# An antibody Fv against a Paenibacillaceae helix-turn-helix transcriptional regulator

Target, possibly a single domain of the regulator: MDTIVGRVRHIRKFYKLNQQMFSKAINISQGRLSEIEKNICKPSAETLISLSQTFNVNLNWLLLGKGREIREE

Starting Fv: VH: EVQLVQSGAEVKKPGSSVKVSCKASGGTFSTYTYSWVRQAPGQGLEWMGAIWAVVDITNYAQKFQGRVTITADESTSTAYMELSSLRSEDTAVYYCARLQLGYGDFKYWGQGTLVTVSS VL: NFMLTQPHSVSESPGKTVTISCTRSSGSIGSDYVQWYQQRPGSAPTTVIYEGKKRPSGVPDRFSGSIDSSSNSASLTISGLKTEDEADYYCQSWDDSTSNAVFGGGTKLTVL

A model of the two together, with the target as the first chain:
């Protein structure tokens, strides 16, 4: 997916986590995650930072779509 | 090379518990997802649950909810599966398997641990 | 969870082609990737197809996977059948709503 929202959903599916488990891991509500994935609202900077730190996601990939998804091999 | 080495076969009585270990080598243990899959004699593969070690989250198949506990010990790179209140139908080979991130398949499997439940 | 239904057994002669189906009971077969595993007696399963149609290194190109959305199924096709292909085959996918892996019931392939 070519958007930040699409890349957030991609990471969730990458780890095979449902919305309830994923939202808990990144400290947002399941309802908020659902709205983000439906492109109803945008993820906050805090949400993107939490996602990157929790799942070792490369911020260049998350924000810009450049490079590898995960910082560690 | 990734290897998953499981603990040895066990013979258990009904009503007891068993805890099977799965020691992982190769790669960073805490970044992966470890599943437990069992196979009764002559039967198919049955997913029991998994631990997402990266976030320390567990999830279990409904059939095993309340009887199974999956844990991980990062310091020893070992995942564990404990099944309580054993019955004869729990006799099976128990496999640990590591999810290949991004691809969705269980690329790496342990050798299997036979658990026999008999009186 | 949805179910994945496979034929209990299939058989075919060496050199021929066999197809093993995997039908999803609810939701779309395309909602998550389908994997295929080969299991020989006494051994752990090994991947022969992942992401619906990709082969791991070392798996011969006579193994192929496909998806048919109209029948809501995946298929494993083995051409140029060899006696060493005799094994049990399982399809597997993930249920996104439950975060459960779902295995098909397995198919015994006999090479006669």
């Amino acid at each position: 997916m070519d958007t930040i929202v699409g890349r957030v959903r991609h990471i969730r599916k990458f780890y095979k986590l449902n919305q309830q488990m994923f939202s808990k891991a990144i400290n947002i509500s399941q309802g908020r995650l659902s709205e983000i994935e439906k492109n109803i609202c945008k993820p906050s900077a805090e949400t993107l930072i939490s996602l990157s730190q929790t799942f070792n996601v490369n911020l260049n990939w998350l924000l810009l779509g450049k490079g590898r998804e995960i910082r560690e091999e | 090379e990734v290897q998953l080495v499981q603990s040895g076969a066990e013979v258990k009585k009904p009503g007891s518990s068993v805890k099977v270990s799965c020691k992982a080598s190769g790669g960073t243990f805490s970044t992966y997802t470890y599943s437990w899959v069992r196979q009764a004699p002559g039967q198919g593969l049955e997913w029991m649950g998994a631990i997402w070690a990266v976030v320390d989250i567990t999830n279990y198949a409904q059939k095993f909810q309340g009887r199974v506990t999956i844990t991980a010990d990062e310091s020893t790179s070992t995942a564990y599966m404990e099944l309580s209140s054993l019955r004869s139908e729990d006799t099976a080979v128990y496999y640990c398997a590591r999810l290949q991130l991004g691809y969705g398949d269980f690329k790496y499997w342990g050798q299997g641990t036979l658990v026999t439940v008999s009186s | 969870n949805f179910m994945l239904t496979q034929p209990h057994s299939v058989s075919e002669s060496p050199g021929k082609t066999v197809t093993i189906s995997c039908t999803r009971s609810s939701g779309s077969i395309g909602s998550d990737y389908v994997q295929w595993y080969q299991q020989r007696p006494g051994s752990a399963p090994t991947t022969v197809i992942y992401e619906g149609k990709k082969r791991p290194s070392g798996v011969p190109d006579r193994f192929s996977g496909s998806i048919d959305s109209s029948s809501n199924s995946a298929s494993l096709t083995i051409s140029g059948l060899k006696t060493e292909d005799e094994a049990d085959y399982y399809c597997q996918s993930w249920d996104d709503s439950t975060s459960n892996a779902v295995f098909g019931g397995g198919t015994k392939l006999t090479v006669l």

HC and LC mark the binder's heavy and light chain residues, numbered sequentially along each chain. All structures and binding outcomes here were predicted by computer, and none was measured.

## The site

The site spanned helices and loops of the target. Target Phe14, Tyr15, Leu17, Met21, Ala25 and Phe55 formed a largely hydrophobic patch, which the starting design covered with its CDR-H2 and CDR-H3 loops. The light chain made salt bridges to a basic patch of target Arg12, Lys13 and Lys16, and hydrogen bonds to the target loop running from Lys16 to Asn18.

Each variant was built on the baseline, meaning the best design up to that point, and compared with it.

## CDR-H1 at the edge of the site

The first variant had lysine in place of HC Thr28, which had no consistent contact with the target. It was predicted to bind more tightly than the starting design and became the baseline. The lysine lay against target Glu73, at the acidic end of the sequence. No salt bridge was seen, but attraction between opposite charges plausibly helped.

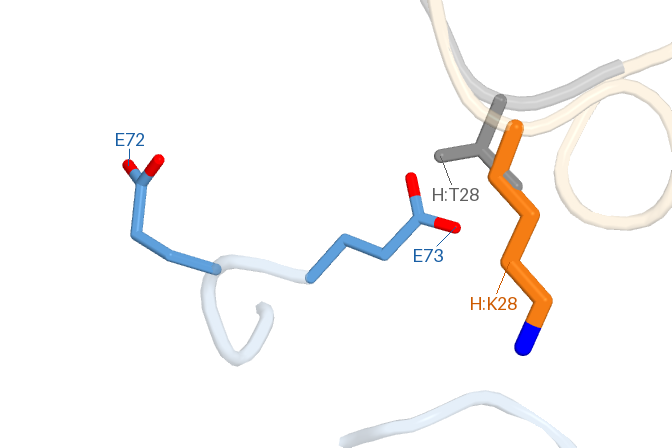
Lysine (orange) in place of HC Thr28 (gray), with target Glu72 and Glu73 (blue). Only one of the repeated predictions is pictured each time, with dashes for its possible hydrogen bonds; some don't hold up in repeat predictions, and the text doesn't count them.

Next came isoleucine in place of HC Thr31, which only grazed target Tyr15. The computed result was essentially no change in binding, so threonine stayed. Isoleucine brushed target Tyr15, Asn56 and Glu72, probably too lightly to bury much hydrophobic surface.

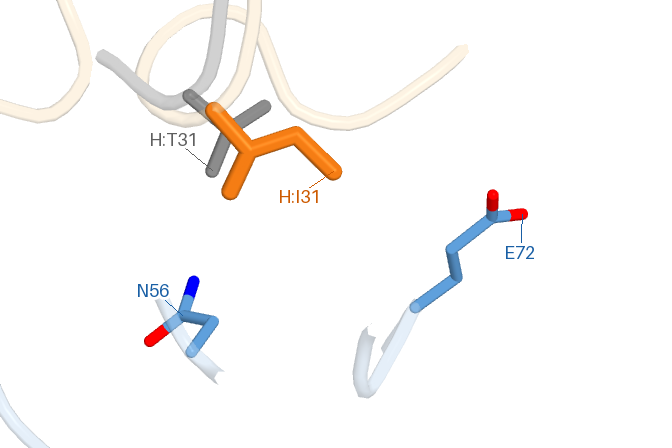
Isoleucine in place of HC Thr31, with target Asn56 and Glu72.

Glutamine was then put in place of HC Lys28, the neighbor of target Glu73. When it was introduced, the modelled complex was far weaker, and lysine was kept. Glutamine still rested against Glu73, so contact alone seemed insufficient. Both neutral residues at this position fared worse than lysine, suggesting that the positive charge mattered.

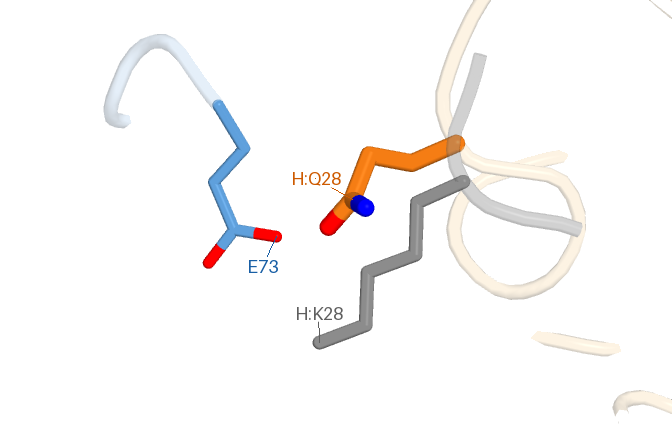
Glutamine in place of HC Lys28, with target Glu73.

## CDR-L1 and the heavy chain loops

One variant combined leucine in place of HC Ile57 with isoleucine in place of LC Asp32. HC Ile57 had touched target Met21 and Ala25, while the aspartate had formed salt bridges with target Lys13 and Lys16. The pair appeared to leave predicted affinity lower and was dropped.

Leucine met target Met21 and Lys24, but the new isoleucine found no lasting partner. LC Asp96 also lost its bridge to target Lys13, and LC Ser99 its contact with target Met21. Lost charge pairing was the likelier cause, although neither substitution was tested alone.

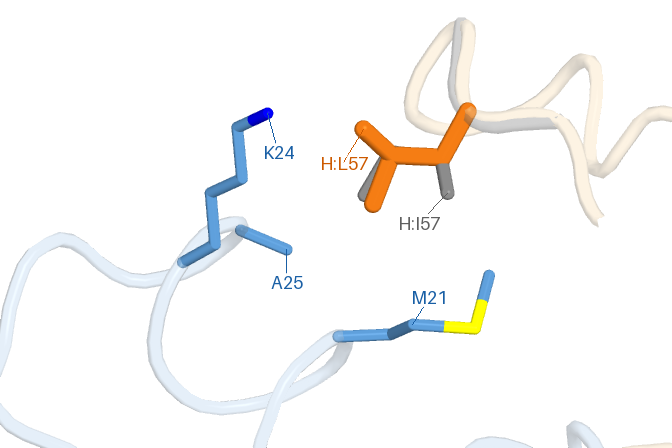
Leucine in place of HC Ile57, with target Met21, Lys24 and Ala25.

Another had glutamate in place of HC Gly102, which skimmed target Phe14, and phenylalanine in place of LC Asp32, the partner of target Lys13 and Lys16. Per the model, binding moved sharply downward, and the baseline stood. The binder could not be placed reliably on the target, so no contacts were available to explain the drop.

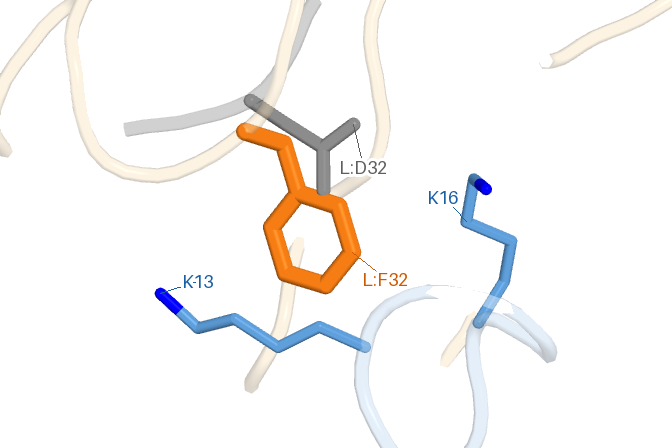
Phenylalanine in place of LC Asp32, with target Lys13 and Lys16.

Tyrosine in place of LC Asp32 changed only the residue bridging those same target lysines. The binder bearing it underperformed the baseline in the prediction, and aspartate stayed. Tyrosine lay against both lysines, but a neutral ring cannot form salt bridges, and its packing apparently did not make up for them.

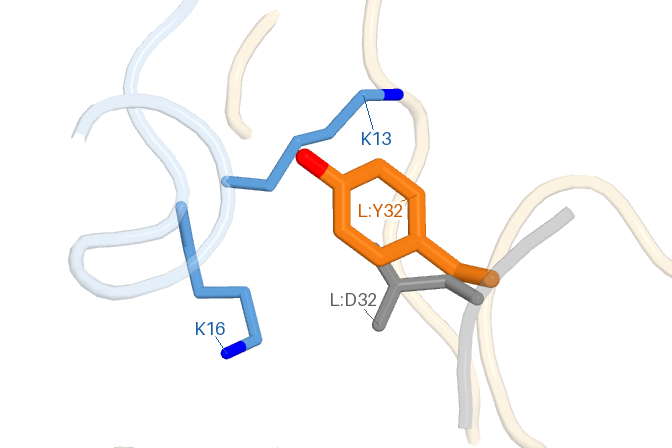
Tyrosine in place of LC Asp32, with target Lys13 and Lys16.

## CDR-H2 and CDR-H3 on the hydrophobic patch

Valine in place of HC Trp52 was paired with tyrosine in place of HC Leu101. The tryptophan had hydrogen-bonded to the backbone of target Tyr15 and covered target Leu17 and Met21, while the leucine had touched target Phe14 and Tyr15. This variant was predicted to bind far less tightly than the baseline and was set aside.

Tyrosine kept the leucine's partners. Valine touched target Tyr15 and Leu17 but lacked the hydrogen bond and the reach to Met21. HC Val55 also parted from target Ala25, and LC Ser99 from target Met21. The contacts pointed to loss of the large indole ring, though the tyrosine may have contributed.

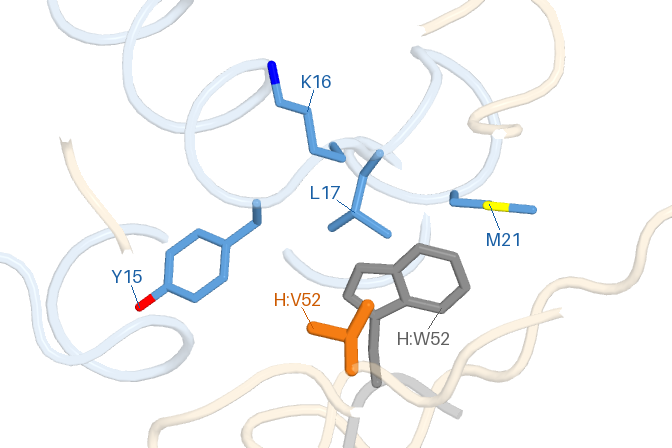
Valine in place of HC Trp52, with target Tyr15, Lys16, Leu17 and Met21.

Valine in place of HC Trp52 was also combined with methionine in place of HC Val55, which sat against target Ala25 and Phe55. The computed result was a large loss of binding, and neither substitution was kept. No dependable arrangement of the complex emerged, leaving the missing tryptophan as a suspect shared with the previous variant.

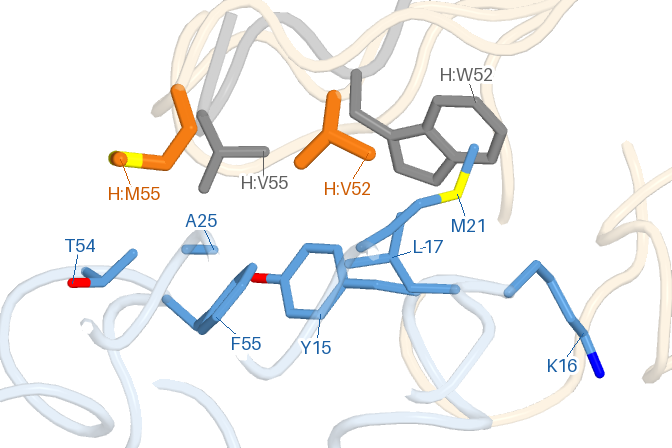
Valine in place of HC Trp52 and methionine in place of HC Val55, with target residues including Tyr15, Met21, Ala25 and Phe55.

Histidine was tried alone in place of HC Leu101, beside target Phe14 and Tyr15. When it was introduced, the modelled complex was tighter, and this variant became the baseline. Histidine touched the same residues, so the contacts did not explain the gain. Its flat, polar ring may have suited the aromatic pair better than a branched aliphatic chain.

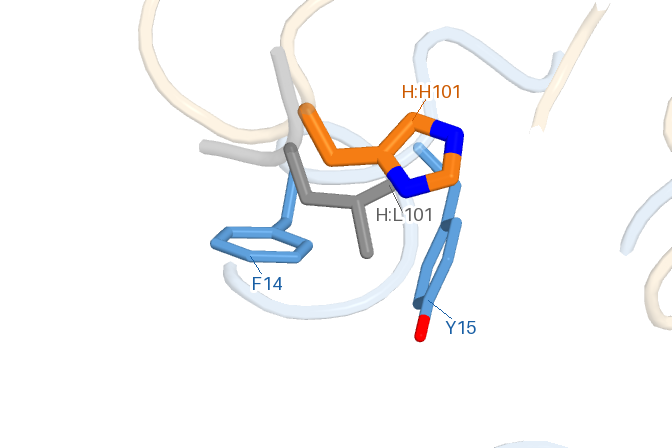
Histidine in place of HC Leu101, with target Phe14 and Tyr15.

The next variant had isoleucine in place of HC Val54, which touched target Phe55, and methionine in place of HC Ile57, which touched target Met21 and Ala25. Together they appeared to leave predicted affinity higher, and both were carried forward.

HC Ile54 reached target Tyr15 as well as Phe55, and HC Met57 lay along target Met21 and Lys24. The longer side chains may have filled the patch better, although the credit could not be divided. The gain came even though LC Asp32 lost its bridge to target Lys16 and LC Ser99 its contact with target Met21.

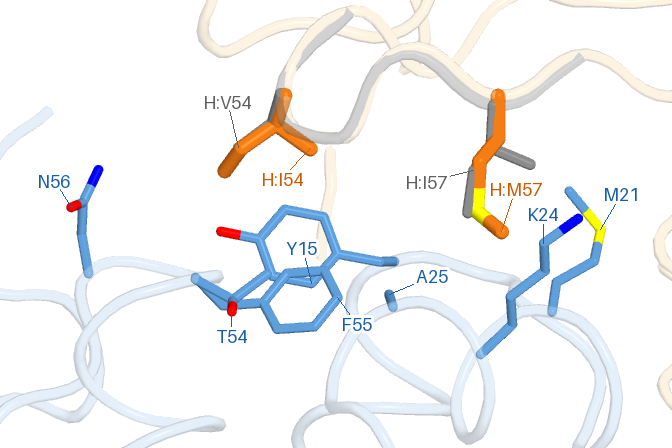
Isoleucine in place of HC Val54 and methionine in place of HC Ile57, with target residues including Tyr15, Met21, Lys24 and Phe55.

## CDR-L2 and CDR-L3

Threonine went in place of LC Lys53, a CDR-L2 residue with no regular partner on the target. Per the model, binding moved neither up nor down to any real degree, and lysine remained. Threonine did not engage the target either, which probably explained the indifference. The bridge from LC Asp32 to target Lys16 returned without evident benefit.

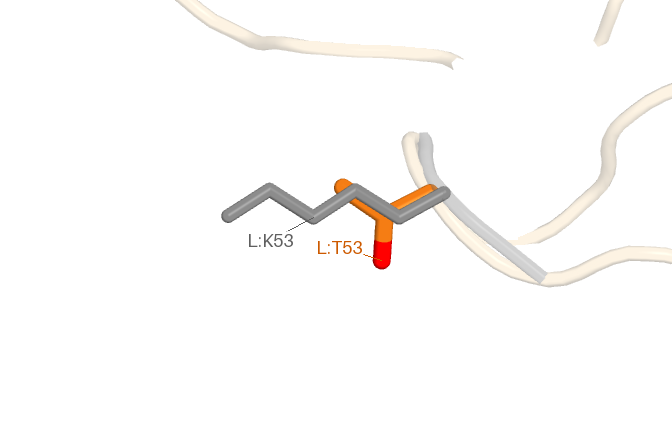
Threonine in place of LC Lys53, with no target residue near enough to be drawn.

In CDR-L3, aspartates went in place of LC Ser97 and LC Ser99. The former had made a backbone hydrogen bond to target Asn18, and the latter had touched Asn18 and hydrogen-bonded to the target backbone at Lys16 and Asn18. The binder bearing both fell far short of the baseline in predicted binding and was dropped.

LC Asp97 made no stable contact, while LC Asp99 bonded to target Asn18 without the serine's bonds to the backbone. Salt bridges from LC Asp32 to target Lys13 and from LC Asp96 to target Arg12 vanished, as did the contact of HC Asn59 with target Met21, although HC Trp52 gained a bond to the target backbone. Unlike a hydroxyl, a carboxylate cannot donate a hydrogen bond, which may have unsettled this polar network.

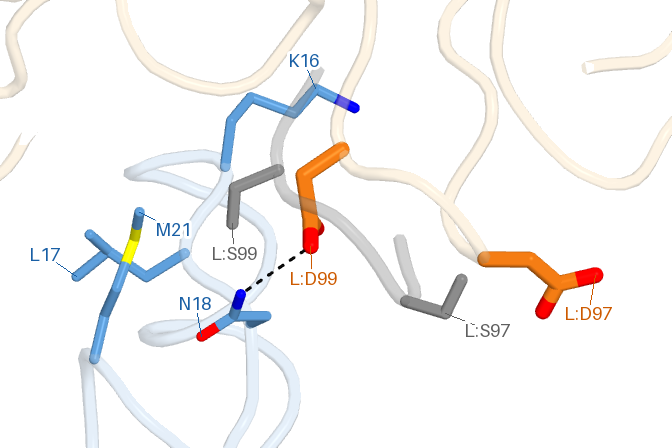
Aspartates in place of LC Ser97 and LC Ser99, with target Lys16, Leu17, Asn18 and Met21.

## CDR-H2 and the other contact loops

Leucine in place of HC Val55, which touched target Ala25 and Phe55, was combined with tyrosine in place of LC Asp32, now bridged only to target Lys13. This variant was predicted to bind less tightly than the baseline and was not kept.

Leucine added target Leu17 to the valine's partners, tyrosine lay against target Lys13 and Lys16, and LC Ser31 gained a backbone hydrogen bond to target Lys13. Losses included the salt bridge and a backbone hydrogen bond that HC Gly102 made with target Phe14 in this baseline. The tyrosine had been unfavorable alone and could account for the result, leaving the leucine's effect unknown.

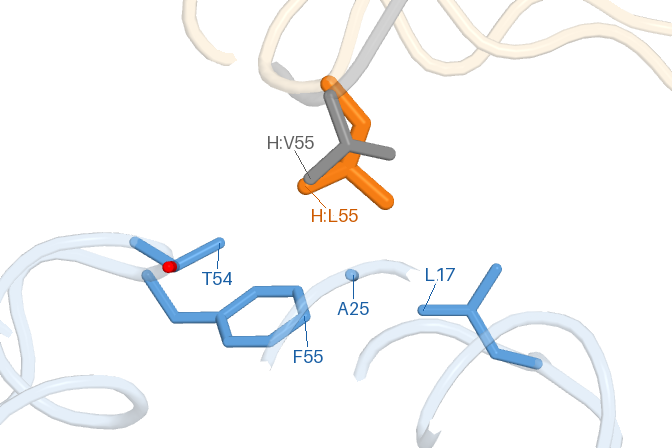
Leucine in place of HC Val55, with target Leu17, Ala25, Thr54 and Phe55.

Isoleucine in place of HC Trp52 came with serine in place of HC Gly102. The old residues had hydrogen-bonded to the target backbone at Tyr15 and Phe14, respectively. The computed result was a large loss of binding, so the baseline was retained.

Isoleucine, like valine earlier, touched target Tyr15 and Leu17 but missed Met21. Serine only brushed target Phe14 and Glu69, and HC His101 came away from target Tyr15. Losing both hydrogen bonds probably outweighed the contacts gained by the light chain, though each substitution's share was unclear.

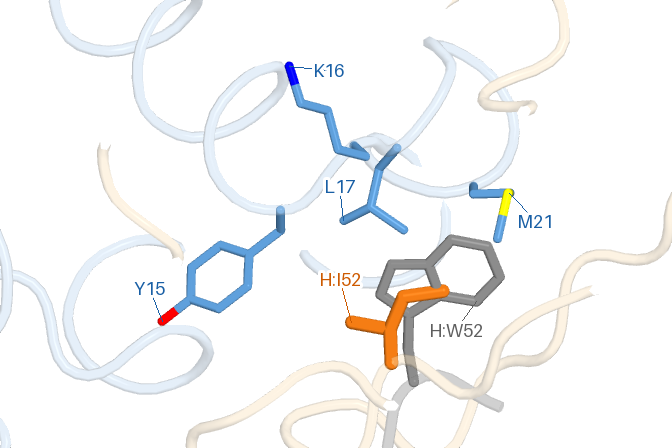
Isoleucine in place of HC Trp52, with target Tyr15, Lys16, Leu17 and Met21.

Another variant had tryptophan in place of HC Met57, which touched target Met21 and Lys24, and valine in place of HC Asn59, which also touched target Met21. With these introduced, the modelled complex was far weaker, and both were discarded.

Tryptophan contacted target Leu17 and Met21, valine had no stable partner, and HC Gly102 lost its bond to target Phe14. The bulky ring may have shifted the fit despite added contacts with target Lys16, but removing the asparagine could have mattered as much.

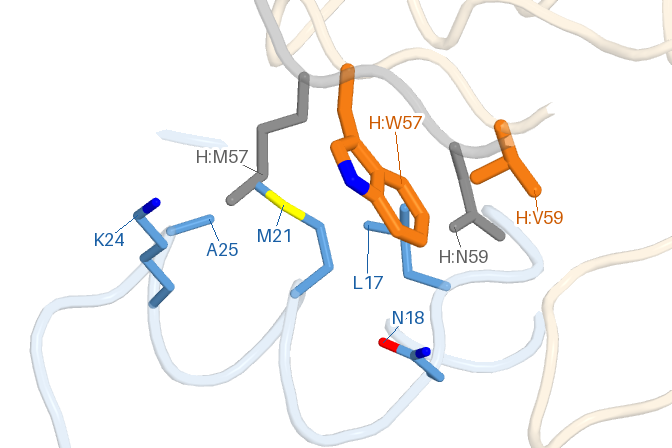
Tryptophan in place of HC Met57 and valine in place of HC Asn59, with target residues including Leu17, Met21 and Lys24.

Arginine was put in place of HC Ile54, which rested against target Tyr15 and Phe55. It appeared to leave predicted affinity about where it was, and isoleucine stayed. Arginine kept both aromatic contacts, hydrogen-bonded to the backbone of target Thr54 and formed a salt bridge with target Glu73. The cost of desolvating and ordering a long, charged side chain may have cancelled those additions.

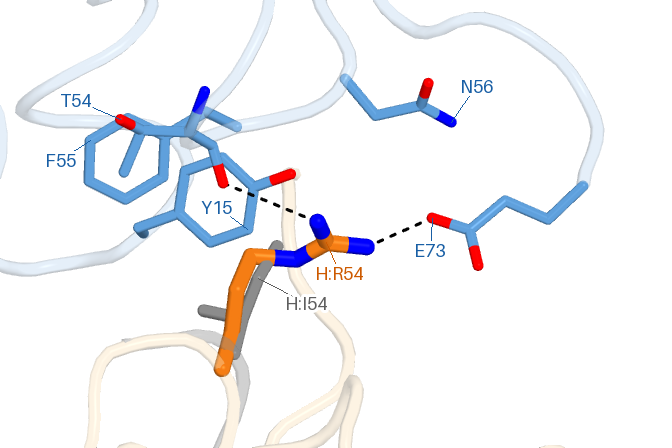
Arginine in place of HC Ile54, with target Tyr15, Thr54, Phe55, Asn56 and Glu73.

## The whole interface

The best design had lysine in place of HC Thr28, isoleucine in place of HC Val54, methionine in place of HC Ile57 and histidine in place of HC Leu101, with the light chain unchanged. It was predicted to bind far better than the start, and its interface was modelled with confidence.

Final Fv: VH: EVQLVQSGAEVKKPGSSVKVSCKASGGKFSTYTYSWVRQAPGQGLEWMGAIWAIVDMTNYAQKFQGRVTITADESTSTAYMELSSLRSEDTAVYYCARLQHGYGDFKYWGQGTLVTVSS VL: NFMLTQPHSVSESPGKTVTISCTRSSGSIGSDYVQWYQQRPGSAPTTVIYEGKKRPSGVPDRFSGSIDSSSNSASLTISGLKTEDEADYYCQSWDDSTSNAVFGGGTKLTVL

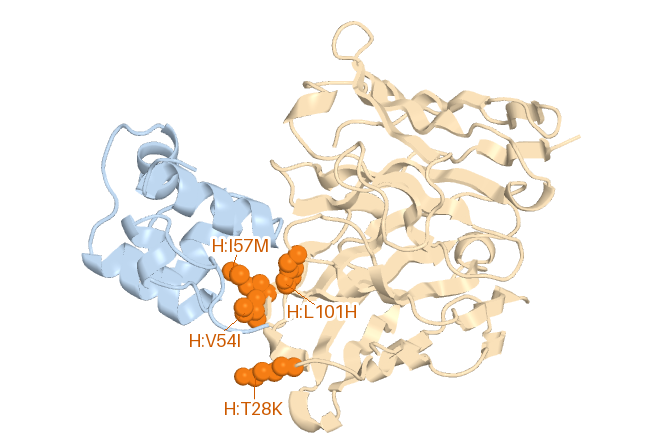
The final complex, with the target pale blue, the binder pale orange and the side chains that differ from the start as orange spheres.

On the hydrophobic patch, the predictions favored tryptophan at HC 52, which combined broad packing with a hydrogen bond to the target backbone. Around it they favored histidine at HC 101 and medium-sized hydrophobic side chains, with HC Ile54 and HC Met57 together flanking HC Val55. Arginine was tolerated at HC 54. Elsewhere they favored complementary charges: aspartate at LC 32 facing the basic patch, alongside the unvaried LC Asp96, and lysine at HC 28, although its contact with target Glu73 was not a steady part of the final interface.

The predictions argued most directly against removing the charge at HC 28 or LC 32. On the less certain evidence of paired substitutions, they also disfavored smaller aliphatic residues at HC 52, replacing HC Gly102, tryptophan at HC 57 together with valine at HC 59, and aspartates in place of LC Ser97 and LC Ser99.